A minibinder against an SgcJ/EcaC family oxidoreductase

The surface we looked at has a short helix with exposed hydrophobic side chains, a lysine on a nearby strand, and several loops offering acidic groups and backbone atoms for hydrogen bonding. It belongs to an SgcJ/EcaC family oxidoreductase from Saccharopolyspora, and the binder covering it was a helical protein of 79 residues.

Target sequence: MAVESNREAIERVVAEVQRTQRAKDAEGFLALFHPDALWTTAAGKVLIGFDAIAEFTRAVLPGASWDGEVTYEAVHVQFLRPDVAAVKVRQIYNSEGTEGAPTYVLTRESDGRWLVHVGQNTLVAS

Starting binder: SEFLSNADFARLARYFRRARRLYRRGDLDGAERVLDEAERDLAALAASNPDDPTDAIILEFFADEYALLRSLVRRRRRQ

Structure prediction before any mutation:
């Protein structure tokens, strides 16, 4: 078995964000989060802590009728510390090509899992 | 949610998609007309006195999305 690099593990987290969002899988998405996570939606709604993020996600994601073709690409991974990474993400929201530019901060747990600690969604105005 | 149906959710989402499409094409007046319709519909849903906290979150979510897109329309109009 090959040992997965930290960069590969981080890219897998971003790929799992994509999978769970496409599947409208609220619990799968939430499993990626640190308990103390911070999230700001593209519209500027501030969610502090896992419970706030979970309440919002469970309300909105499963019933959504938006285009299920959202894509997420980790375009840059920068290690701020060996166990802290900033990730620039290119997000395409739908088949019409509306673009987002989220920033994530991921932290590595003692068991080696990388979790989303901070998520800042940003809608690209064009 | 006991107050908002899946059909209500889908309808509110369609307003956003329609308005965003018009915005991307440069039809800013069209986008604003769709957002006006969306906000009237949202207000009517809100006025039916939802008891469910989940429904309140959904209504606020769409209100925020419409406000974001309206701000983008107005900014582009000034350029």
């Amino acid at each position: 078995m090959a040992v997965e690099s930290n960069r590969e593990a981080i890219e897998r987290v971003v790929a799992e964000v994509q999978r769970t969002q496409r599947a409208k899988d609220a619990e799968g998405f939430l499993a990626l989060f640190h308990p103390d996570a911070l999230w700001t939606t593209a519209a500027g709604k501030v969610l502090i802590g896992f419970d706030a993020i979970a309440e919002f996600t469970r309300a909105v994601l499963p019933g959504a009728s938006w285009d299920g073709e959202v894509t997420y690409e980790a375009v840059h991974v920068q290690f701020l510390r060996p166990d802290v990474a900033a990730v620039k993400v290119r997000q395409i929201y739908n088949s019409e090509g509306t673009e987002g530019a989220p920033t994530y901060v991921l932290t590595r747990e003692s068991d080696g899992r990388w979790l989303v600690h901070v998520g800042q969604n940003t809608l690209v105005a064009s | 949610s006991e107050f908002l149906s899946n059909a209500d959710f889908a309808r509110l989402a369609r307003y956003f998609r329609r308005a965003r499409r018009l915005y991307r094409r440069g039809d800013l007046d069209g986008a604003e007309r769709v957002l006006d319709e969306a906000e009237r519909d949202l207000a009517a849903l809100a006025a039916s006195n939802p008891d469910d906290p989940t429904d309140a979150i959904i209504l606020e979510f769409f209100a925020d999305e419409y406000a974001l897109l309206r701000s983008l329309v107005r900014r582009r109009r000034r350029q």

All structures and outcomes here were computed, and none was checked by experiment.

Initially, the binder's third helix laid Thr54, Ile57, Ile58 and Phe61 against the target helix running from Glu55 to Val60, while its Glu60 paired with the target's Lys45. The binder's first helix reached the loops through Phe9, Arg20, Arg21 and Arg24. Each candidate was compared with the reference, meaning the best design so far.

The first candidate had asparagine in place of Arg24 and tryptophan in place of Ile57, and was predicted to bind far more weakly. Arg24 had hydrogen-bonded to the backbone of the target's Glu96, and Ile57 had rested on the target's Glu55, Phe56 and Ala59. No reliable pose emerged, perhaps because asparagine lacked the reach or tryptophan was too bulky.

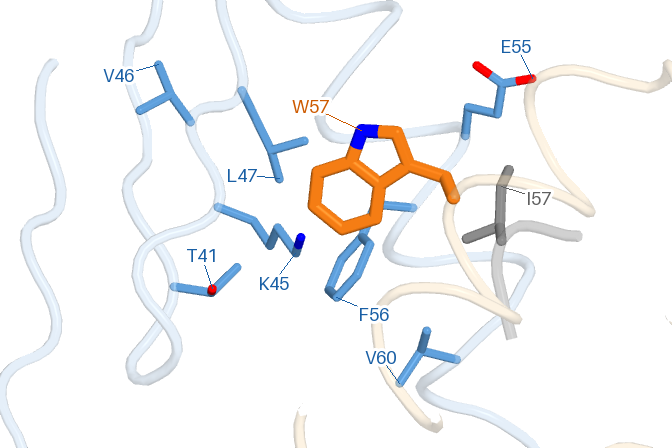
Tryptophan in place of Ile57 near the target's Glu55, Phe56 and Val60, with the old side chain gray, the new one orange and target residues blue. Here and below, any dashes link polar atoms that lie close in one sampled model; the discussion ignores those that don't recur across predictions.

Tyrosine in place of Thr54, with valine in place of Leu72, was strongly disfavored by the calculation. Thr54 had sat against the target's Ala59, while Leu72 only grazed its Leu123 and Ala125. A large ring may have crowded the target helix, but the model could not place this binder confidently.

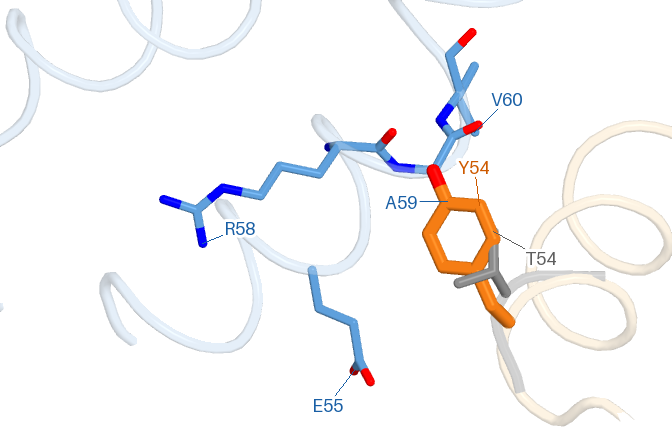
Tyrosine in place of Thr54, overlaid on the earlier pose, with the target's Glu55, Arg58, Ala59 and Val60.

Next came glutamine in place of Ala10 and leucine in place of Ile57, which were predicted to impair binding severely. Ala10 had only brushed the target's Ser65. Leucine is as large and hydrophobic as isoleucine but branches farther from the backbone, so the uncertain docking could reflect a need for shape, or trouble from the glutamine.

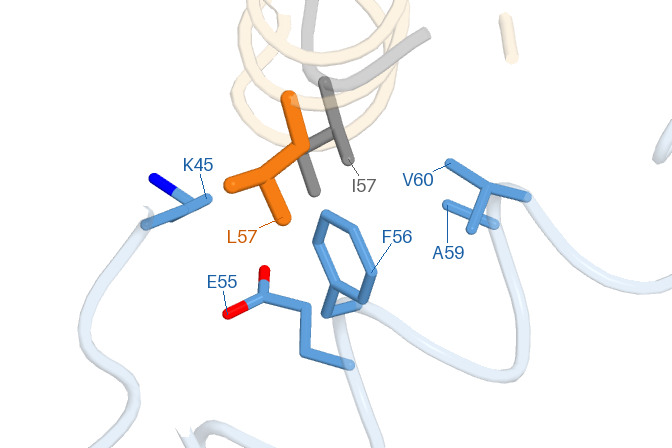
Leucine in place of Ile57 beside the target's Glu55, Phe56, Ala59 and Val60.

Proline in place of Ile57 and glutamine in place of Glu60 were predicted to destabilize the complex greatly. No dependable pose remained. Proline tends to disrupt a helix, and neutral glutamine cannot form the salt bridge that Glu60 had made with the target's Lys45.

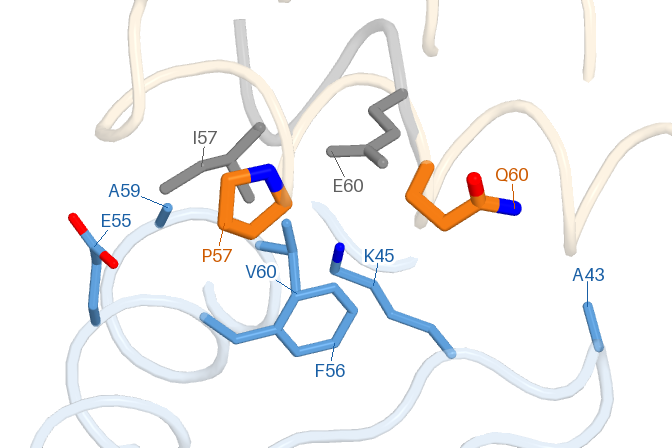
Proline in place of Ile57 and glutamine in place of Glu60, with the target's Lys45, Glu55, Phe56 and Ala59.

With asparagine in place of Arg20 and histidine in place of Ile57, predicted binding was much weaker. Arg20 had packed against and hydrogen-bonded to the target's Thr98, a long reach for asparagine, and histidine put a polar ring where an aliphatic group had met the target helix. The pose was too uncertain to read, and the starting design remained the reference.

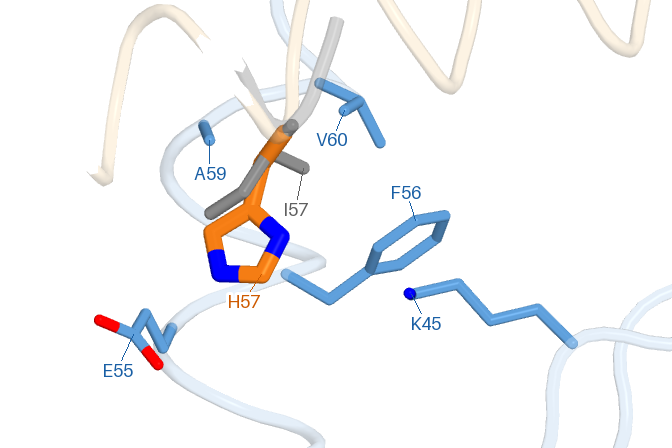
Histidine in place of Ile57 near the target's Glu55, Phe56 and Ala59.

Glutamine in place of Arg14, together with lysine in place of Arg76, was favored by the calculation and gave a new reference. Neither position touched the target steadily, before or after. Elsewhere, the binder's Tyr23 gained a hydrogen bond to the backbone of the target's Ala125, though the contacts did not explain how the mutations brought that about.

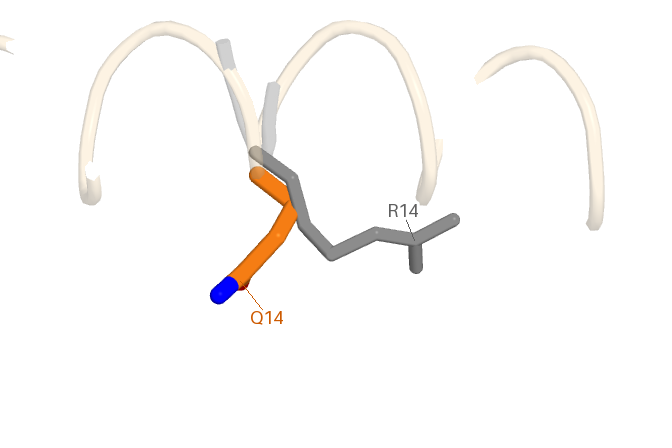
Glutamine in place of Arg14, with no target residue near enough to draw.

A candidate with methionine in place of Ala10 and serine in place of Glu65 was predicted to bind more weakly. Methionine turned a glancing contact with the target's Ser65 into real packing, while the new serine lost the glutamate's faint touch on the target's Ala43. The added packing was not enough, possibly because serine supports a helix poorly.

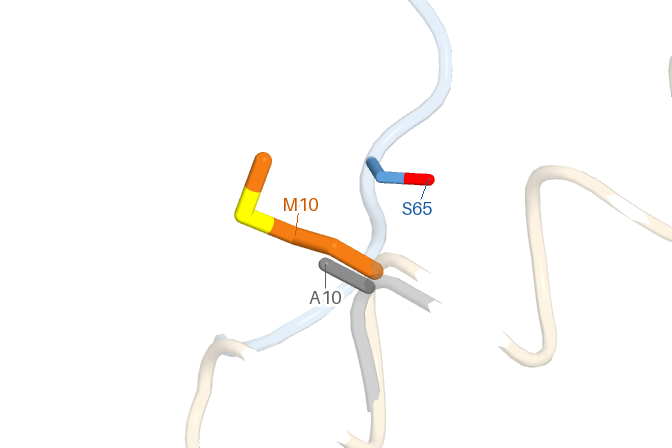
Methionine in place of Ala10 beside the target's Ser65.

Aspartate in place of Ala10 and valine in place of Ile57 were predicted to impair binding heavily. Here a pose survived: valine still met the target's Phe56 and Ala59 but no longer its Glu55, and aspartate skimmed the target's Gly63 and Ser65. Being one carbon shorter may have cost valine useful packing, although the new charge could also have contributed.

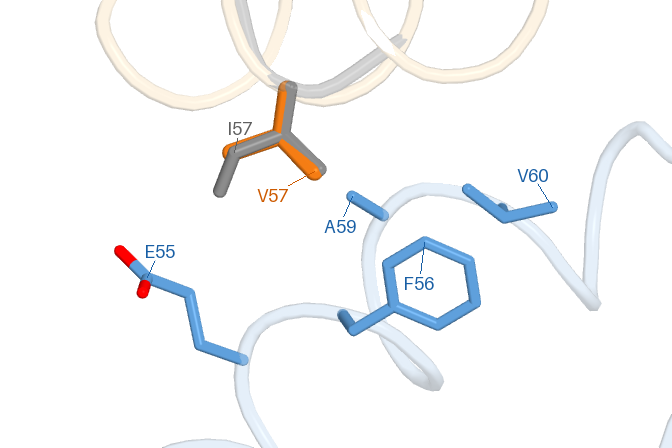
Valine in place of Ile57 with the target's Glu55, Phe56, Ala59 and Val60.

Valine in place of both Glu65 and Arg75 left predicted binding essentially unchanged. Binder position 65 still only grazed the target's Ala43, and position 75 stayed clear of the target. The binder's Ala13 and Phe62 gained packing against the target's Trp66, to no net benefit, and the mutations were dropped.

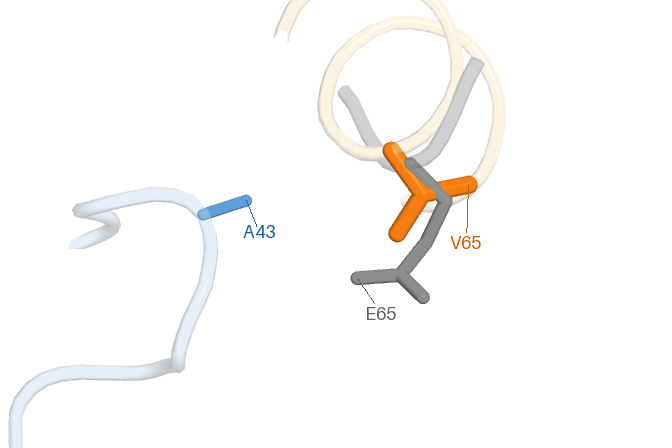
Valine in place of Glu65 next to the target's Ala43.

The calculation sharply disfavored tyrosine in place of Arg17 combined with isoleucine in place of Phe61. In the reference, Arg17 had a salt bridge with the target's Asp67 and a hydrogen bond to the backbone of its Ser65, while Phe61 lay across the target's Phe56, Val60 and Trp66. No credible pose was found. Isoleucine may have been too small to span that hydrophobic patch, or tyrosine awkward against the loop.

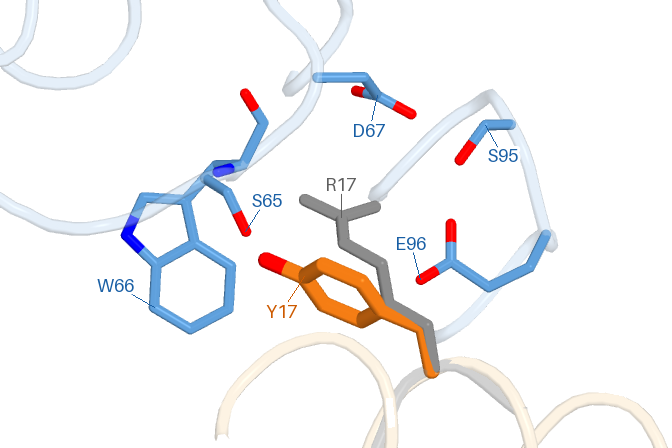
Tyrosine in place of Arg17, overlaid on the earlier pose, with the target's Ser65, Trp66 and Asp67.

Serine in place of Arg17 and arginine in place of Pro53 were predicted to tighten binding, and both were carried forward. Serine gave up the bonds to the target's Ser65 and Asp67. Arg53, where proline had made no steady contact, packed against the target's Glu55 and formed a salt bridge with it. That pairing plausibly paid for the loss. Arg17 was evidently dispensable here, which cast more suspicion on losing Phe61 in the previous candidate.

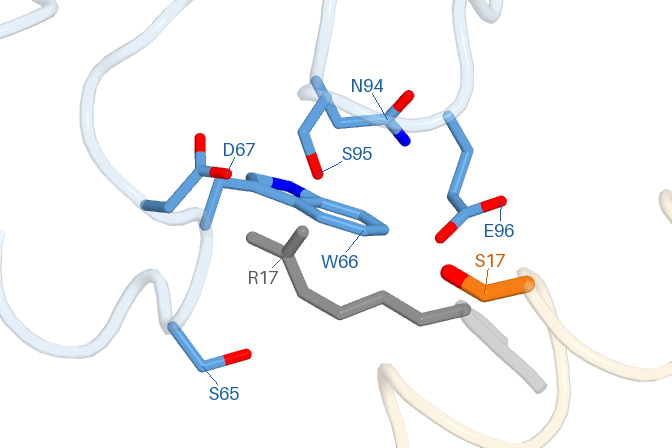
Serine in place of Arg17 near the target's Ser65, Asp67 and Asn94.

Histidine in place of both Phe9 and Tyr23 was predicted to stabilize the complex, and this candidate became the reference. Phe9 had packed against the target's Val60, Gly63 and Ala64. His9 kept the packing on Gly63 and added a hydrogen bond to its backbone, a sensible match for the exposed polar groups at a helix end. His23 lost the tyrosine's hydrogen bond to the target's Ala125, making position 9 the likelier source of the gain.

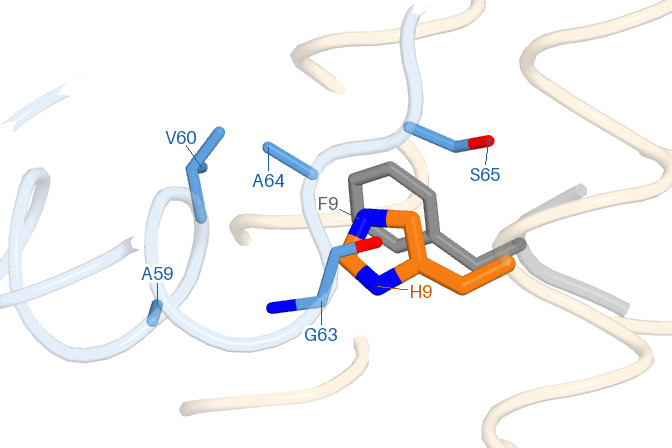
Histidine in place of Phe9 with the target's Val60, Gly63 and Ala64.

Lysine in place of Arg20, with tyrosine back in place of His23, made no appreciable difference to predicted binding. By now Arg20 was hydrogen-bonding to the backbone of the target's Val124 and Ser126. Lysine kept only the Val124 bond and packed against the target's Thr98, while tyrosine regained its bond to the target's Ala125. These exchanges may have canceled out, and neither mutation was retained.

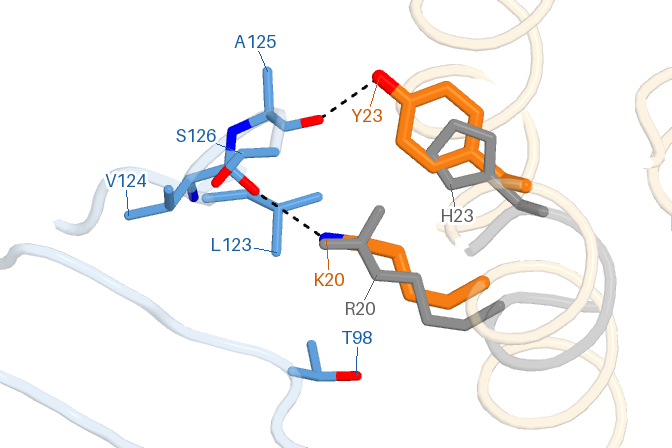
Lysine in place of Arg20 and tyrosine in place of His23, with the target's Thr98, Val124, Ala125 and Ser126.

Alanine in place of Ile57 and valine in place of Asp64 gave far weaker predicted binding. Asp64 had scarcely reached the target's Ala43, whereas alanine removed most of the side chain that had covered the target's Glu55, Phe56 and Ala59. That loss seemed the likelier reason the binder could not be reliably positioned.

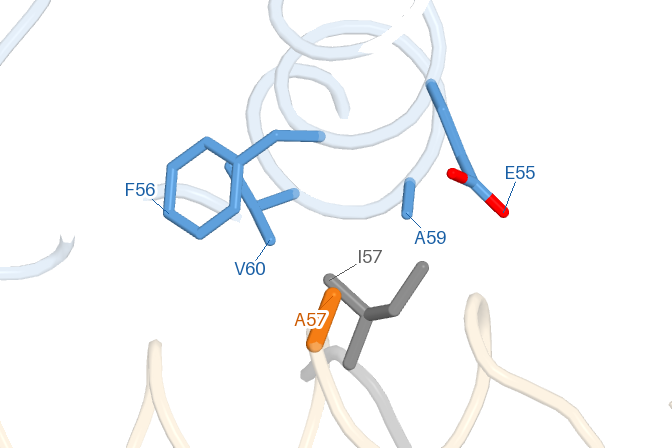
Alanine in place of Ile57 opposite the target's Glu55, Phe56 and Ala59.

For alanine in place of Ser17 and aspartate in place of Glu60, the calculation showed no real preference, so the reference stood. Aspartate preserved the salt bridge to the target's Lys45, suggesting that charge mattered more than length. Alanine shed the serine's light contacts with the target's Asp67 and Asn94, and the binder's His9 lost its hydrogen bond to the target's Gly63, a caution against crediting that bond too much.

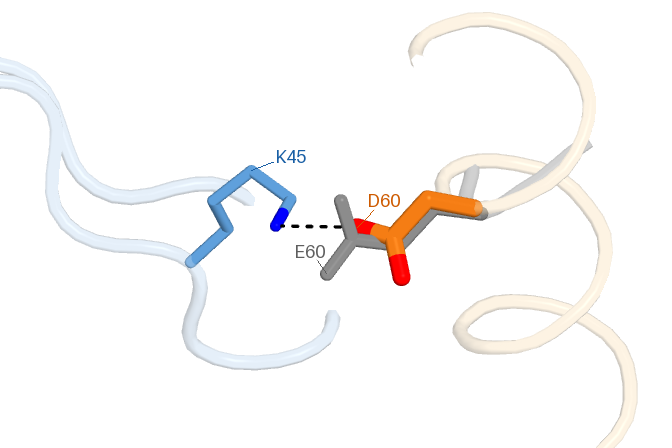
Aspartate in place of Glu60 with the target's Lys45.

Asparagine in place of Arg53 and lysine in place of Ile57 were predicted to destabilize the complex badly. Asparagine could not keep the salt bridge to the target's Glu55, and lysine brought a charge toward the target's hydrophobic Phe56 and Ala59. The docking was again uncertain. Since earlier references had managed without Arg53, the lysine was the stronger suspect.

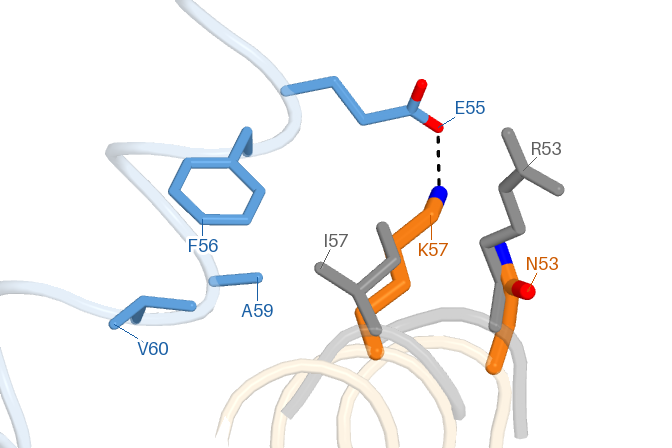
Lysine in place of Ile57 and asparagine in place of Arg53, with the target's Glu55, Phe56 and Ala59.

Lysine in place of Arg20, this time with tyrosine in place of Phe62, was predicted to improve binding, and both were kept. Of the arginine's backbone bonds to the target's Val124 and Ser126, lysine retained the second, and it packed against the target's Glu96 and Thr98. The binder's Gln14 and Ser17 settled against the target's Asp67, and its Arg24 gained a salt bridge with the target's Glu96. Position 62 had no steady contact in either form. Because lysine had brought no gain with a different partner, the benefit could not be assigned to it alone.

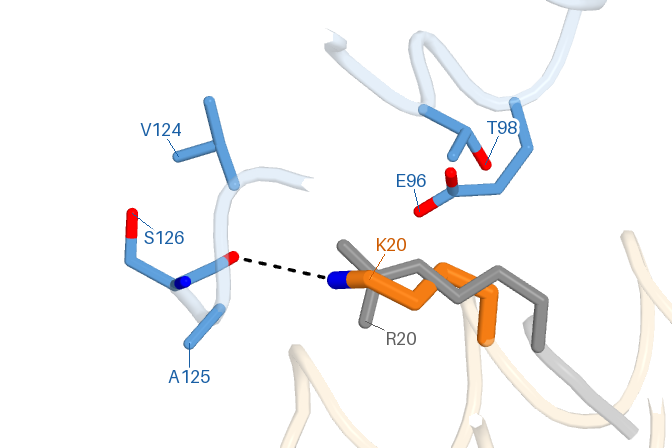
Lysine in place of Arg20 with the target's Glu96, Thr98, Val124 and Ser126.

That candidate was the best overall, predicted to bind far more tightly than the start and with a confidently modelled interface. It carried His9, Gln14, Ser17, Lys20, His23, Arg53, Tyr62 and Lys76.

Final binder: SEFLSNADHARLAQYFSRAKRLHRRGDLDGAERVLDEAERDLAALAASNPDDRTDAIILEFYADEYALLRSLVRRKRRQ

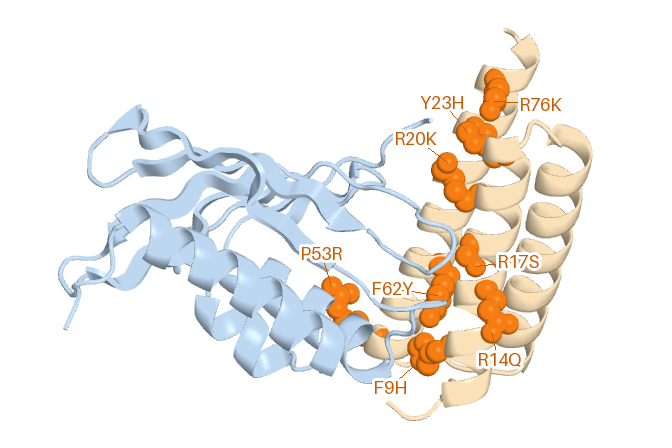
The final complex, with the target pale blue, the binder pale orange and the side chains that differ from the start as orange spheres.

So what did this target want? Mutations always came in pairs, so the lessons were inferences. The predictions favored a closely fitted hydrophobic center: the binder's Ile57 and Phe61 over the target's Phe56, Ala59 and Val60, with the compact Thr54 and Ile58 alongside. Every candidate that replaced Ile57 fared far worse, even with leucine or valine. Around that center they favored complementary charges, with arginine at binder position 53 for the target's Glu55 and either acidic residue at position 60 for the target's Lys45.

Along the loops, the favored design offered histidine at position 9 to the target's Gly63, the neutral polar Gln14 and Ser17 to the target's Asp67, and long basic side chains at positions 20, 21 and 24 to the region of the target's Glu96. Its Leu68 and Leu72 covered the target's Leu123. The predictions argued against replacing Ile57 and, less firmly, against enlarging Ala10 or Thr54, shrinking Phe61, neutralizing Glu60, or shortening positions 20 and 24 to asparagine.